Biochemist: The target is a DUF6894 domain-containing protein from Alphaproteobacteria.

Its sequence is: MPRYYFDAYDQSDLTRDEEGIHCDLRSEIQERAIDALPDMARDALPNGPNHDFRIQVRDESDRVVFRATLTLTSEWFEGGPAR

The starting minibinder is: MDHFFHKYPPEERRIASRKFEALVNKVKEMKRRGKSKKELREYVRRFFEENPEYYSPSMVIVLRTWITKHLIKNYQ

The predicted pose of the binder on its target:
């Protein structure tokens, strides 16, 4: 039964998935990867004006088969509070 | 810990949070006893396999990632 490995990136900080999860369908891989991103963000944000989260999915041959990225950008304009 | 479970119904949130706290404490105890990284990861894997009703597969990804980052990655 095929296993897929869901590596998590918080900016450049990689947490490699050593255990993996059994998935039969493309939709399972996609939904699991994407659904993890909001919870990673809730855990880590706020943390600066720009922040990337990524789930990268590998098969048992270490080939990347899917990737999902969640990106925060923010900026101040003139007219906001001075401090 | 509670921020992981904010979308859970209150009763399920309480149970899932309590079980996860127990897992974290057990991993810390295993580290104090000198267990290997492999033994720690295996215990965590079995925990989620034995508790599928409390943790969705995507929540398992989030929680295993957190444990690995904060408890296992720099151990030994």
């Amino acid at each position: 039964m095929p296993r897929y490995y869901f590596d998590a990136y918080d900016q450049s900080d990689l947490t490699r998935d050593e255990e993996g999860i059994h998935c039969d369908l493309r939709s399972e891989i996609q939904e699991r990867a994407i659904d993890a991103l909001p919870d990673m963000a809730r855990d880590a944000l706020p943390n600066g004006p720009n922040h990337d989260f990524r789930i990268q999915v590998r098969d048992e041959s270490d080939r990347v088969v899917f990737r999902a990225t969640l990106t925060l950008t923010s900026e101040w304009f003139e007219g906001g509070p001075a401090r | 810990m509670d921020h992981f479970f904010h979308k859970y119904p209150p009763e399920e949130r309480r149970i899932a949070s309590r079980k996860f706290e127990a897992l974290v404490n057990k991993v810390k105890e295993m580290k104090r006893r000198g267990k290997s990284k492999k033994e720690l990861r295996e215990y965590v894997r079995r925990f989620f396999e034995e508790n599928p009703e409390y943790y969705s597969p995507s929540m398992v990804i989030v929680l295993r990632t957190w444990i690995t980052k904060h408890l296992i990655k720099n151990y030994q």

Structural biologist: Every structure here, and every gain, loss or neutral effect, is a computational estimate rather than a measurement.

Biochemist: What happens with F4N and K7H together in the binder?

Structural biologist: Predicted binding is reduced. Both sit in the N-terminal loop, where F4 rests against target D43 and K7 has no lasting contact. The variant cannot be placed reliably on the target, so its contacts are unknown. Losing the phenyl ring may matter, but the two replacements cannot be judged separately. The starting design remains the parent.

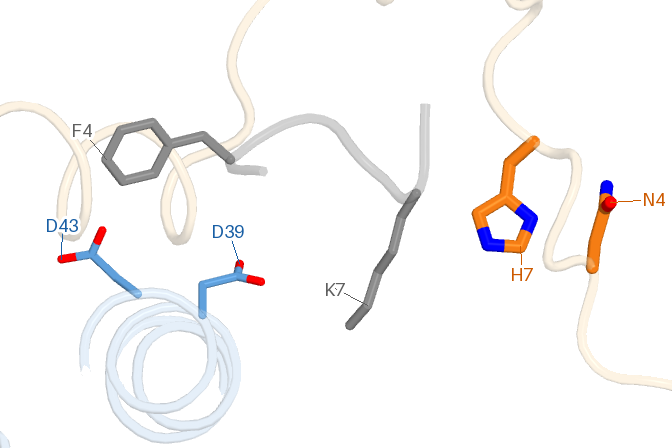
F4N and K7H are overlaid on the parent's pose near target D39 and D43, with old side chains in gray, new ones in orange and target residues in blue. Each close-up shows one of several predicted models, with close polar atoms joined by dashes; some don't hold up in repeat predictions, and the text doesn't count them.

Biochemist: What about K73Y, near the other end?

Structural biologist: It is predicted to weaken binding greatly. In the parent, this loop lysine forms a salt bridge with target D13 and a hydrogen bond to the backbone of target L14. Tyrosine is neutral and cannot preserve the charge pair, which may contribute, although no dependable pose emerges to check that against.

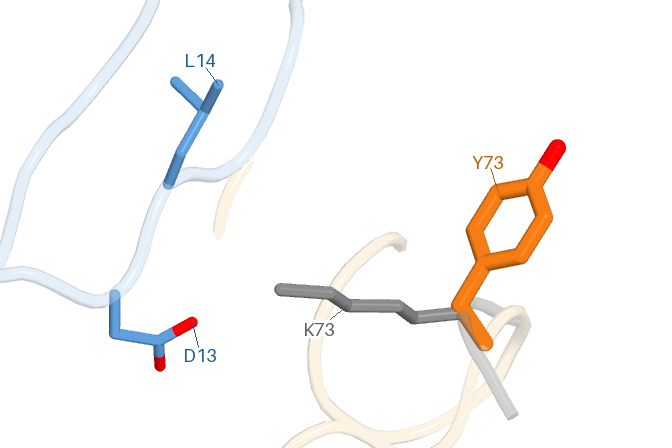
K73Y is superimposed on the parent's pose beside target D13 and L14.

Biochemist: How does I61H fare in helix 3?

Structural biologist: Predicted binding is essentially unchanged. I61 nestles among target F6, I21 and R32, whereas histidine keeps only F6. Elsewhere, binder W66 and H70 gain hydrogen bonds to target D43, and K73 gains one to target T15, while the N-terminal loop loses contacts with target R42 and D43. These shifts may offset each other, and the parent keeps isoleucine.

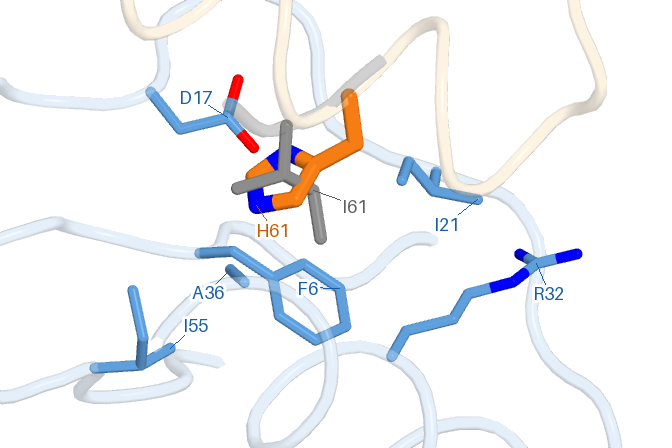
I61H is shown among target residues including F6, I21 and R32.

Biochemist: And P57W, in the same helix?

Structural biologist: That variant is much less likely to bind, by the model. P57 lies against target R32, and with tryptophan the binding arrangement becomes uncertain. Proline is compact and often suits the start of a helix, so a large indole might crowd the target or alter the local backbone.

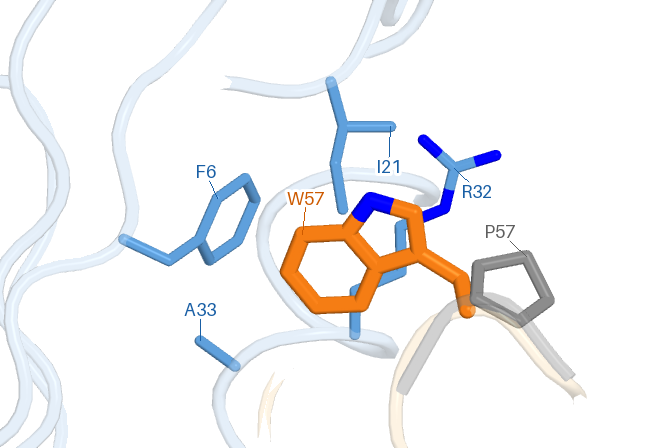
P57W is laid onto the parent's pose with target F6, I21, R32 and A33.

Biochemist: What does R64L do?

Structural biologist: It is expected to reduce affinity. From helix 3, R64 makes a salt bridge with target D17, leans against target E19 and donates a hydrogen bond to the backbone of target G20. The variant has no trustworthy pose, but leucine offers neither charge nor a side-chain donor, so it seems poorly matched to this acidic loop.

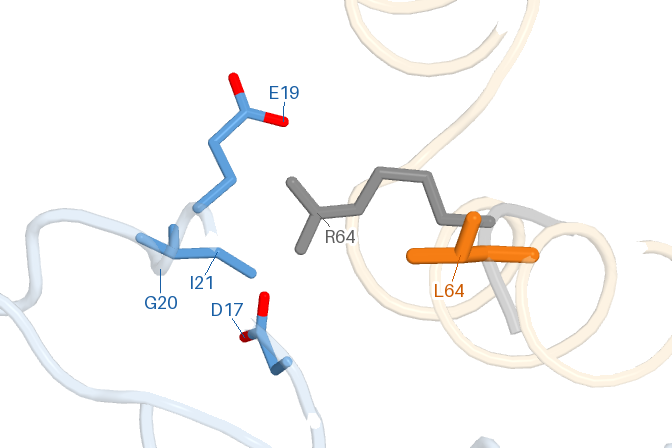
R64L appears beside target D17, E19, G20 and I21.

Biochemist: What is the outcome for K73R?

Structural biologist: A large predicted loss. Arginine retains the positive charge, yet the complex is too uncertain to say whether the links to target D13 and L14 survive. Taken with K73Y, this suggests that charge alone is insufficient, and that lysine's reach or small amino tip matters too.

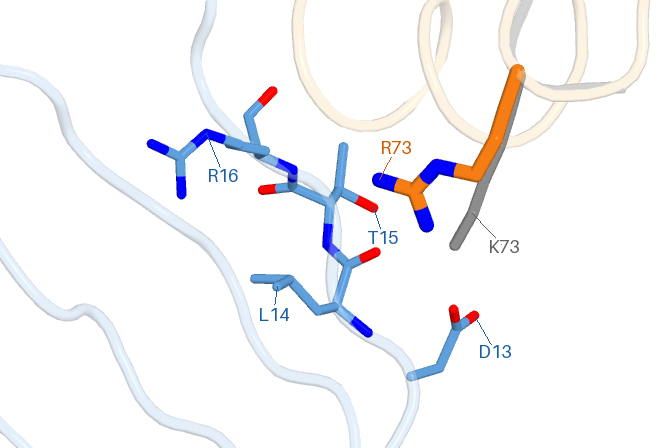
K73R is overlaid on the parent's pose near target D13, L14, T15 and R16.

Biochemist: Back in the N-terminal loop, what about H3Y?

Structural biologist: Predicted binding is improved. Like histidine, tyrosine touches target D43 and hydrogen bonds to it, but it also lies against target R42. Binder F4 gains contact with target D39, and W66 and K73 gain hydrogen bonds to target D43 and T15, respectively. Meanwhile, binder H6 stops packing against R42, and K69 loses its salt bridge to target D13. The longer aromatic side chain may seat the loop better along the target helix. This variant becomes the parent.

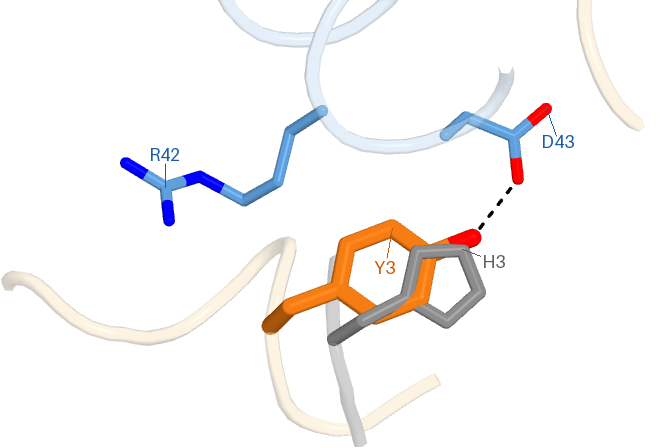
H3Y is shown with target R42 and D43.

Biochemist: How do P57F and S58A behave together?

Structural biologist: They are predicted to weaken binding. F57 keeps proline's contact with target R32 and also reaches target I21. A58 touches target D35 but lacks the hydroxyl through which serine hydrogen bonds to it in the parent, and binder K73 loses its bond to target T15. The added hydrophobic contact may not repay these polar losses, though neither replacement is isolated.

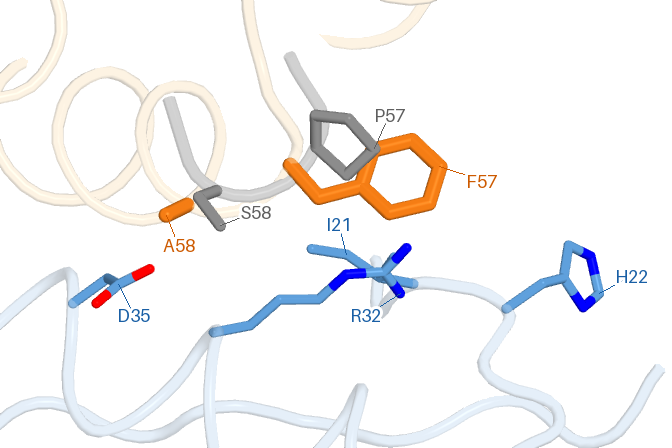
P57F and S58A are drawn with target I21, H22, R32 and D35.

Biochemist: And S58A combined with R64L?

Structural biologist: Predicted binding is sharply reduced, and no reliable arrangement is found. The pair removes both the hydroxyl that bonds to target D35 and the arginine that engages target D17, E19 and G20. R64L alone is unfavorable in the earlier parent, so it probably contributes, but the share due to S58A is unclear.

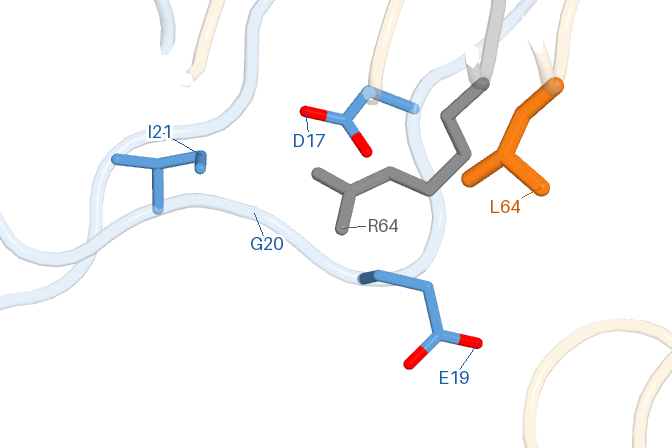
R64L from this variant is superimposed on the parent's pose beside target D17, E19, G20 and I21.

Biochemist: What about S58G by itself?

Structural biologist: By the model, it is far less likely to bind, and its position on the target is unresolved. Glycine cannot make serine's side-chain hydrogen bond to target D35, and its flexibility tends to destabilize helices. Either effect could be at work.

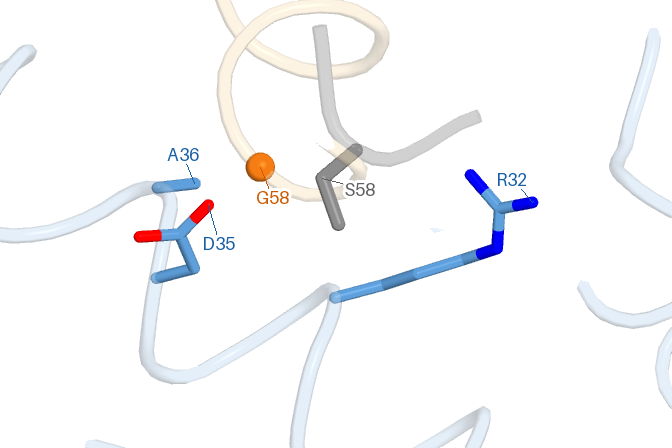
S58G is shown near target R32, D35 and A36.

Biochemist: What comes of V62I?

Structural biologist: It is expected to enhance affinity substantially. Valine and isoleucine meet the same target residues from helix 3, A36 and D39. Binder S58 now also fits against target D35, while Y3 loses its packing with target D43 but keeps the hydrogen bond. Isoleucine's extra carbon may fill the space over the small alanine more snugly, though the contacts alone do not explain so large an effect. V62I joins H3Y in the parent.

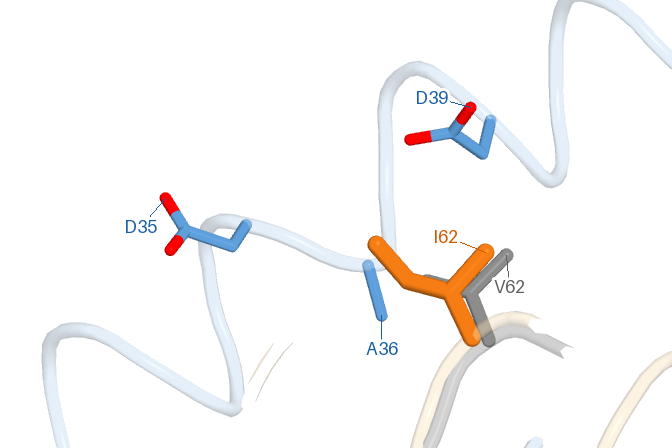
V62I appears with target D35, A36 and D39.

Biochemist: How about Y43E with E53Q in the binder?

Structural biologist: The pair gives a predicted gain. Position 43 is in helix 2 and position 53 is in a loop, and neither touches the target consistently before or after. The contacts therefore offer no explanation. An effect on the binder's own fold or charge distribution is possible, but neither replacement can be credited alone. Both are carried into the parent.

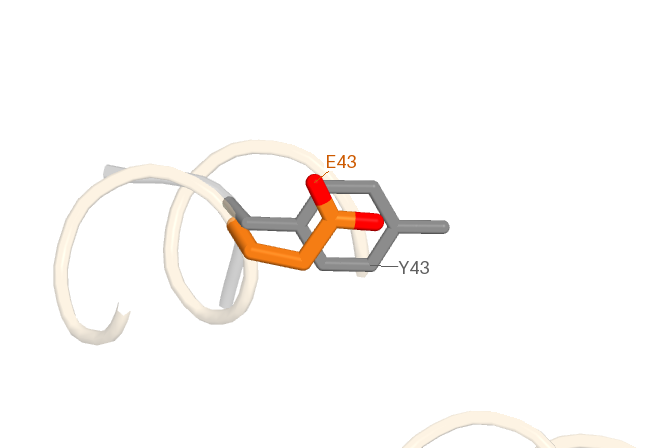
Binder Y43E is shown with no target residue close enough to draw.

Biochemist: What happens with W66R in helix 3?

Structural biologist: Binding is predicted to weaken markedly. Tryptophan's hydrogen bond to target D43 gives way to a salt bridge, and binder K69 regains its bridge to target D13, but Y3 loses its hydrogen bond to D43. Exposed salt bridges often yield little because charged groups must shed water to pair. The rigid indole may also organize this region better than a flexible arginine does.

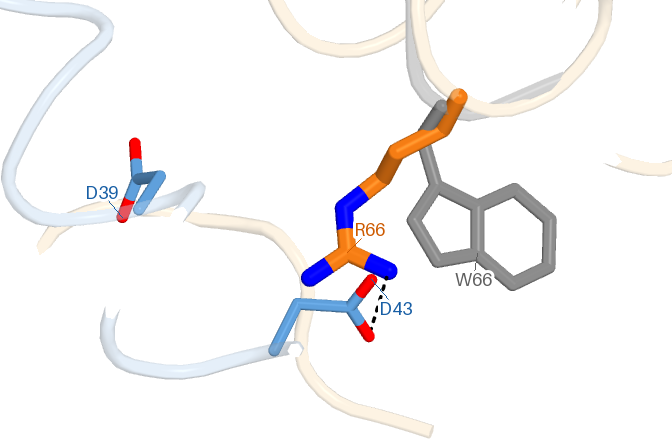
W66R is drawn beside target D39 and D43.

Biochemist: And I61Y?

Structural biologist: It brings a large predicted loss. Tyrosine keeps contact with target F6, hydrogen bonds to its backbone and reaches target A36, but gives up isoleucine's contacts with target I21 and R32. Binder F4, R45 and P57 also lose their packing against target D39, E19 and R32, respectively. Since histidine is tolerated in an earlier parent despite also losing I21 and R32, the trouble may be tyrosine's greater length shifting the wider interface.

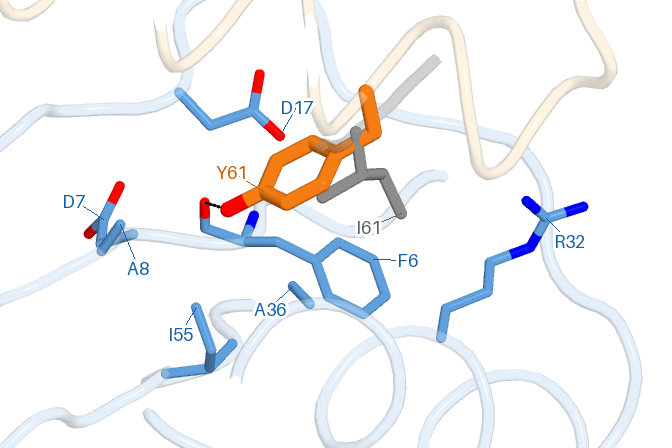
I61Y is shown among target residues including F6, R32 and A36.

Biochemist: What does S58Y do?

Structural biologist: It is expected to reduce affinity greatly. Serine sits close against target D35 and hydrogen bonds to it, whereas tyrosine only grazes target R32 and D35. Binder K69 also loses contact with target T15. Tyrosine has a hydroxyl, but presumably holds it too far from the helix to do serine's job.

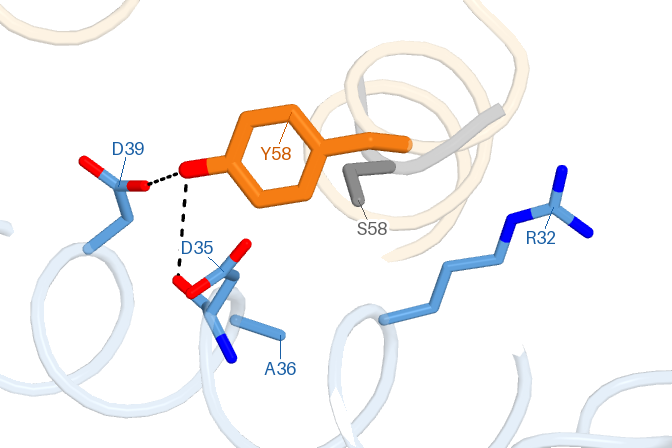
S58Y appears near target R32, D35, A36 and D39.

Biochemist: How does R64K fare?

Structural biologist: Predicted binding is strongly reduced. Lysine merely brushes target E19, without arginine's salt bridge to target D17 or hydrogen bond to the target G20 backbone. Binder V60 and K69 lose their contacts with target I21 and T15, respectively. Together with R64L, this points to a need for arginine's long reach and broad guanidinium group, which can engage several partners at once.

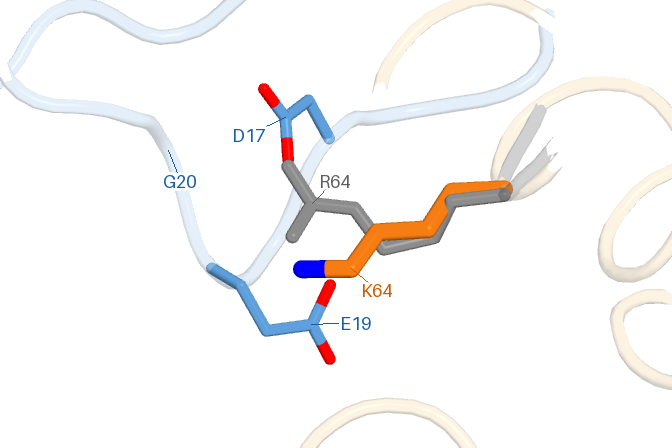
R64K is drawn with target D17, E19 and G20.

Biochemist: Which design comes out best overall?

Structural biologist: The parent carrying H3Y, Y43E, E53Q and V62I. By the model, it is far more likely to bind than the starting design, and its interface is predicted with confidence.

Its sequence is: MDYFFHKYPPEERRIASRKFEALVNKVKEMKRRGKSKKELREEVRRFFEENPQYYSPSMVIILRTWITKHLIKNYQ

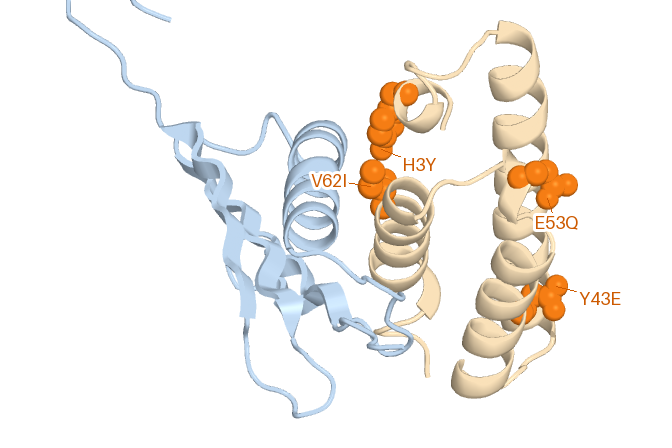
The whole final complex shows the target in pale blue and the binder in pale orange, with side chains that differ from the start as orange spheres.

Biochemist: So what does this target want from a binder?

Structural biologist: The predictions favor an interface carried by helix 3, with a closely fitted hydrophobic center. Binder I61 meets target F6, I21 and R32, while isoleucine is preferred over valine at 62, against target A36 and D39. Nearby, they favor compact residues: P57 against target R32, and S58 with its hydroxyl on target D35.

Around that center, the acidic surface appears to need particular side chains: arginine at 64 for target D17 and the G20 backbone, and lysine at 73 for target D13, L14 and T15. Binder K69 pairs with target D10. Binder Y3, W66 and H70 hydrogen bond to target D43, with F4 resting against target D39.

The predictions argue against bulky rings at 57 or 58, glycine at 58, tyrosine at 61 and arginine at 66. They also disfavor neutralizing position 64 or 73, or treating lysine and arginine as interchangeable there, since shape and reach seem to matter along with charge.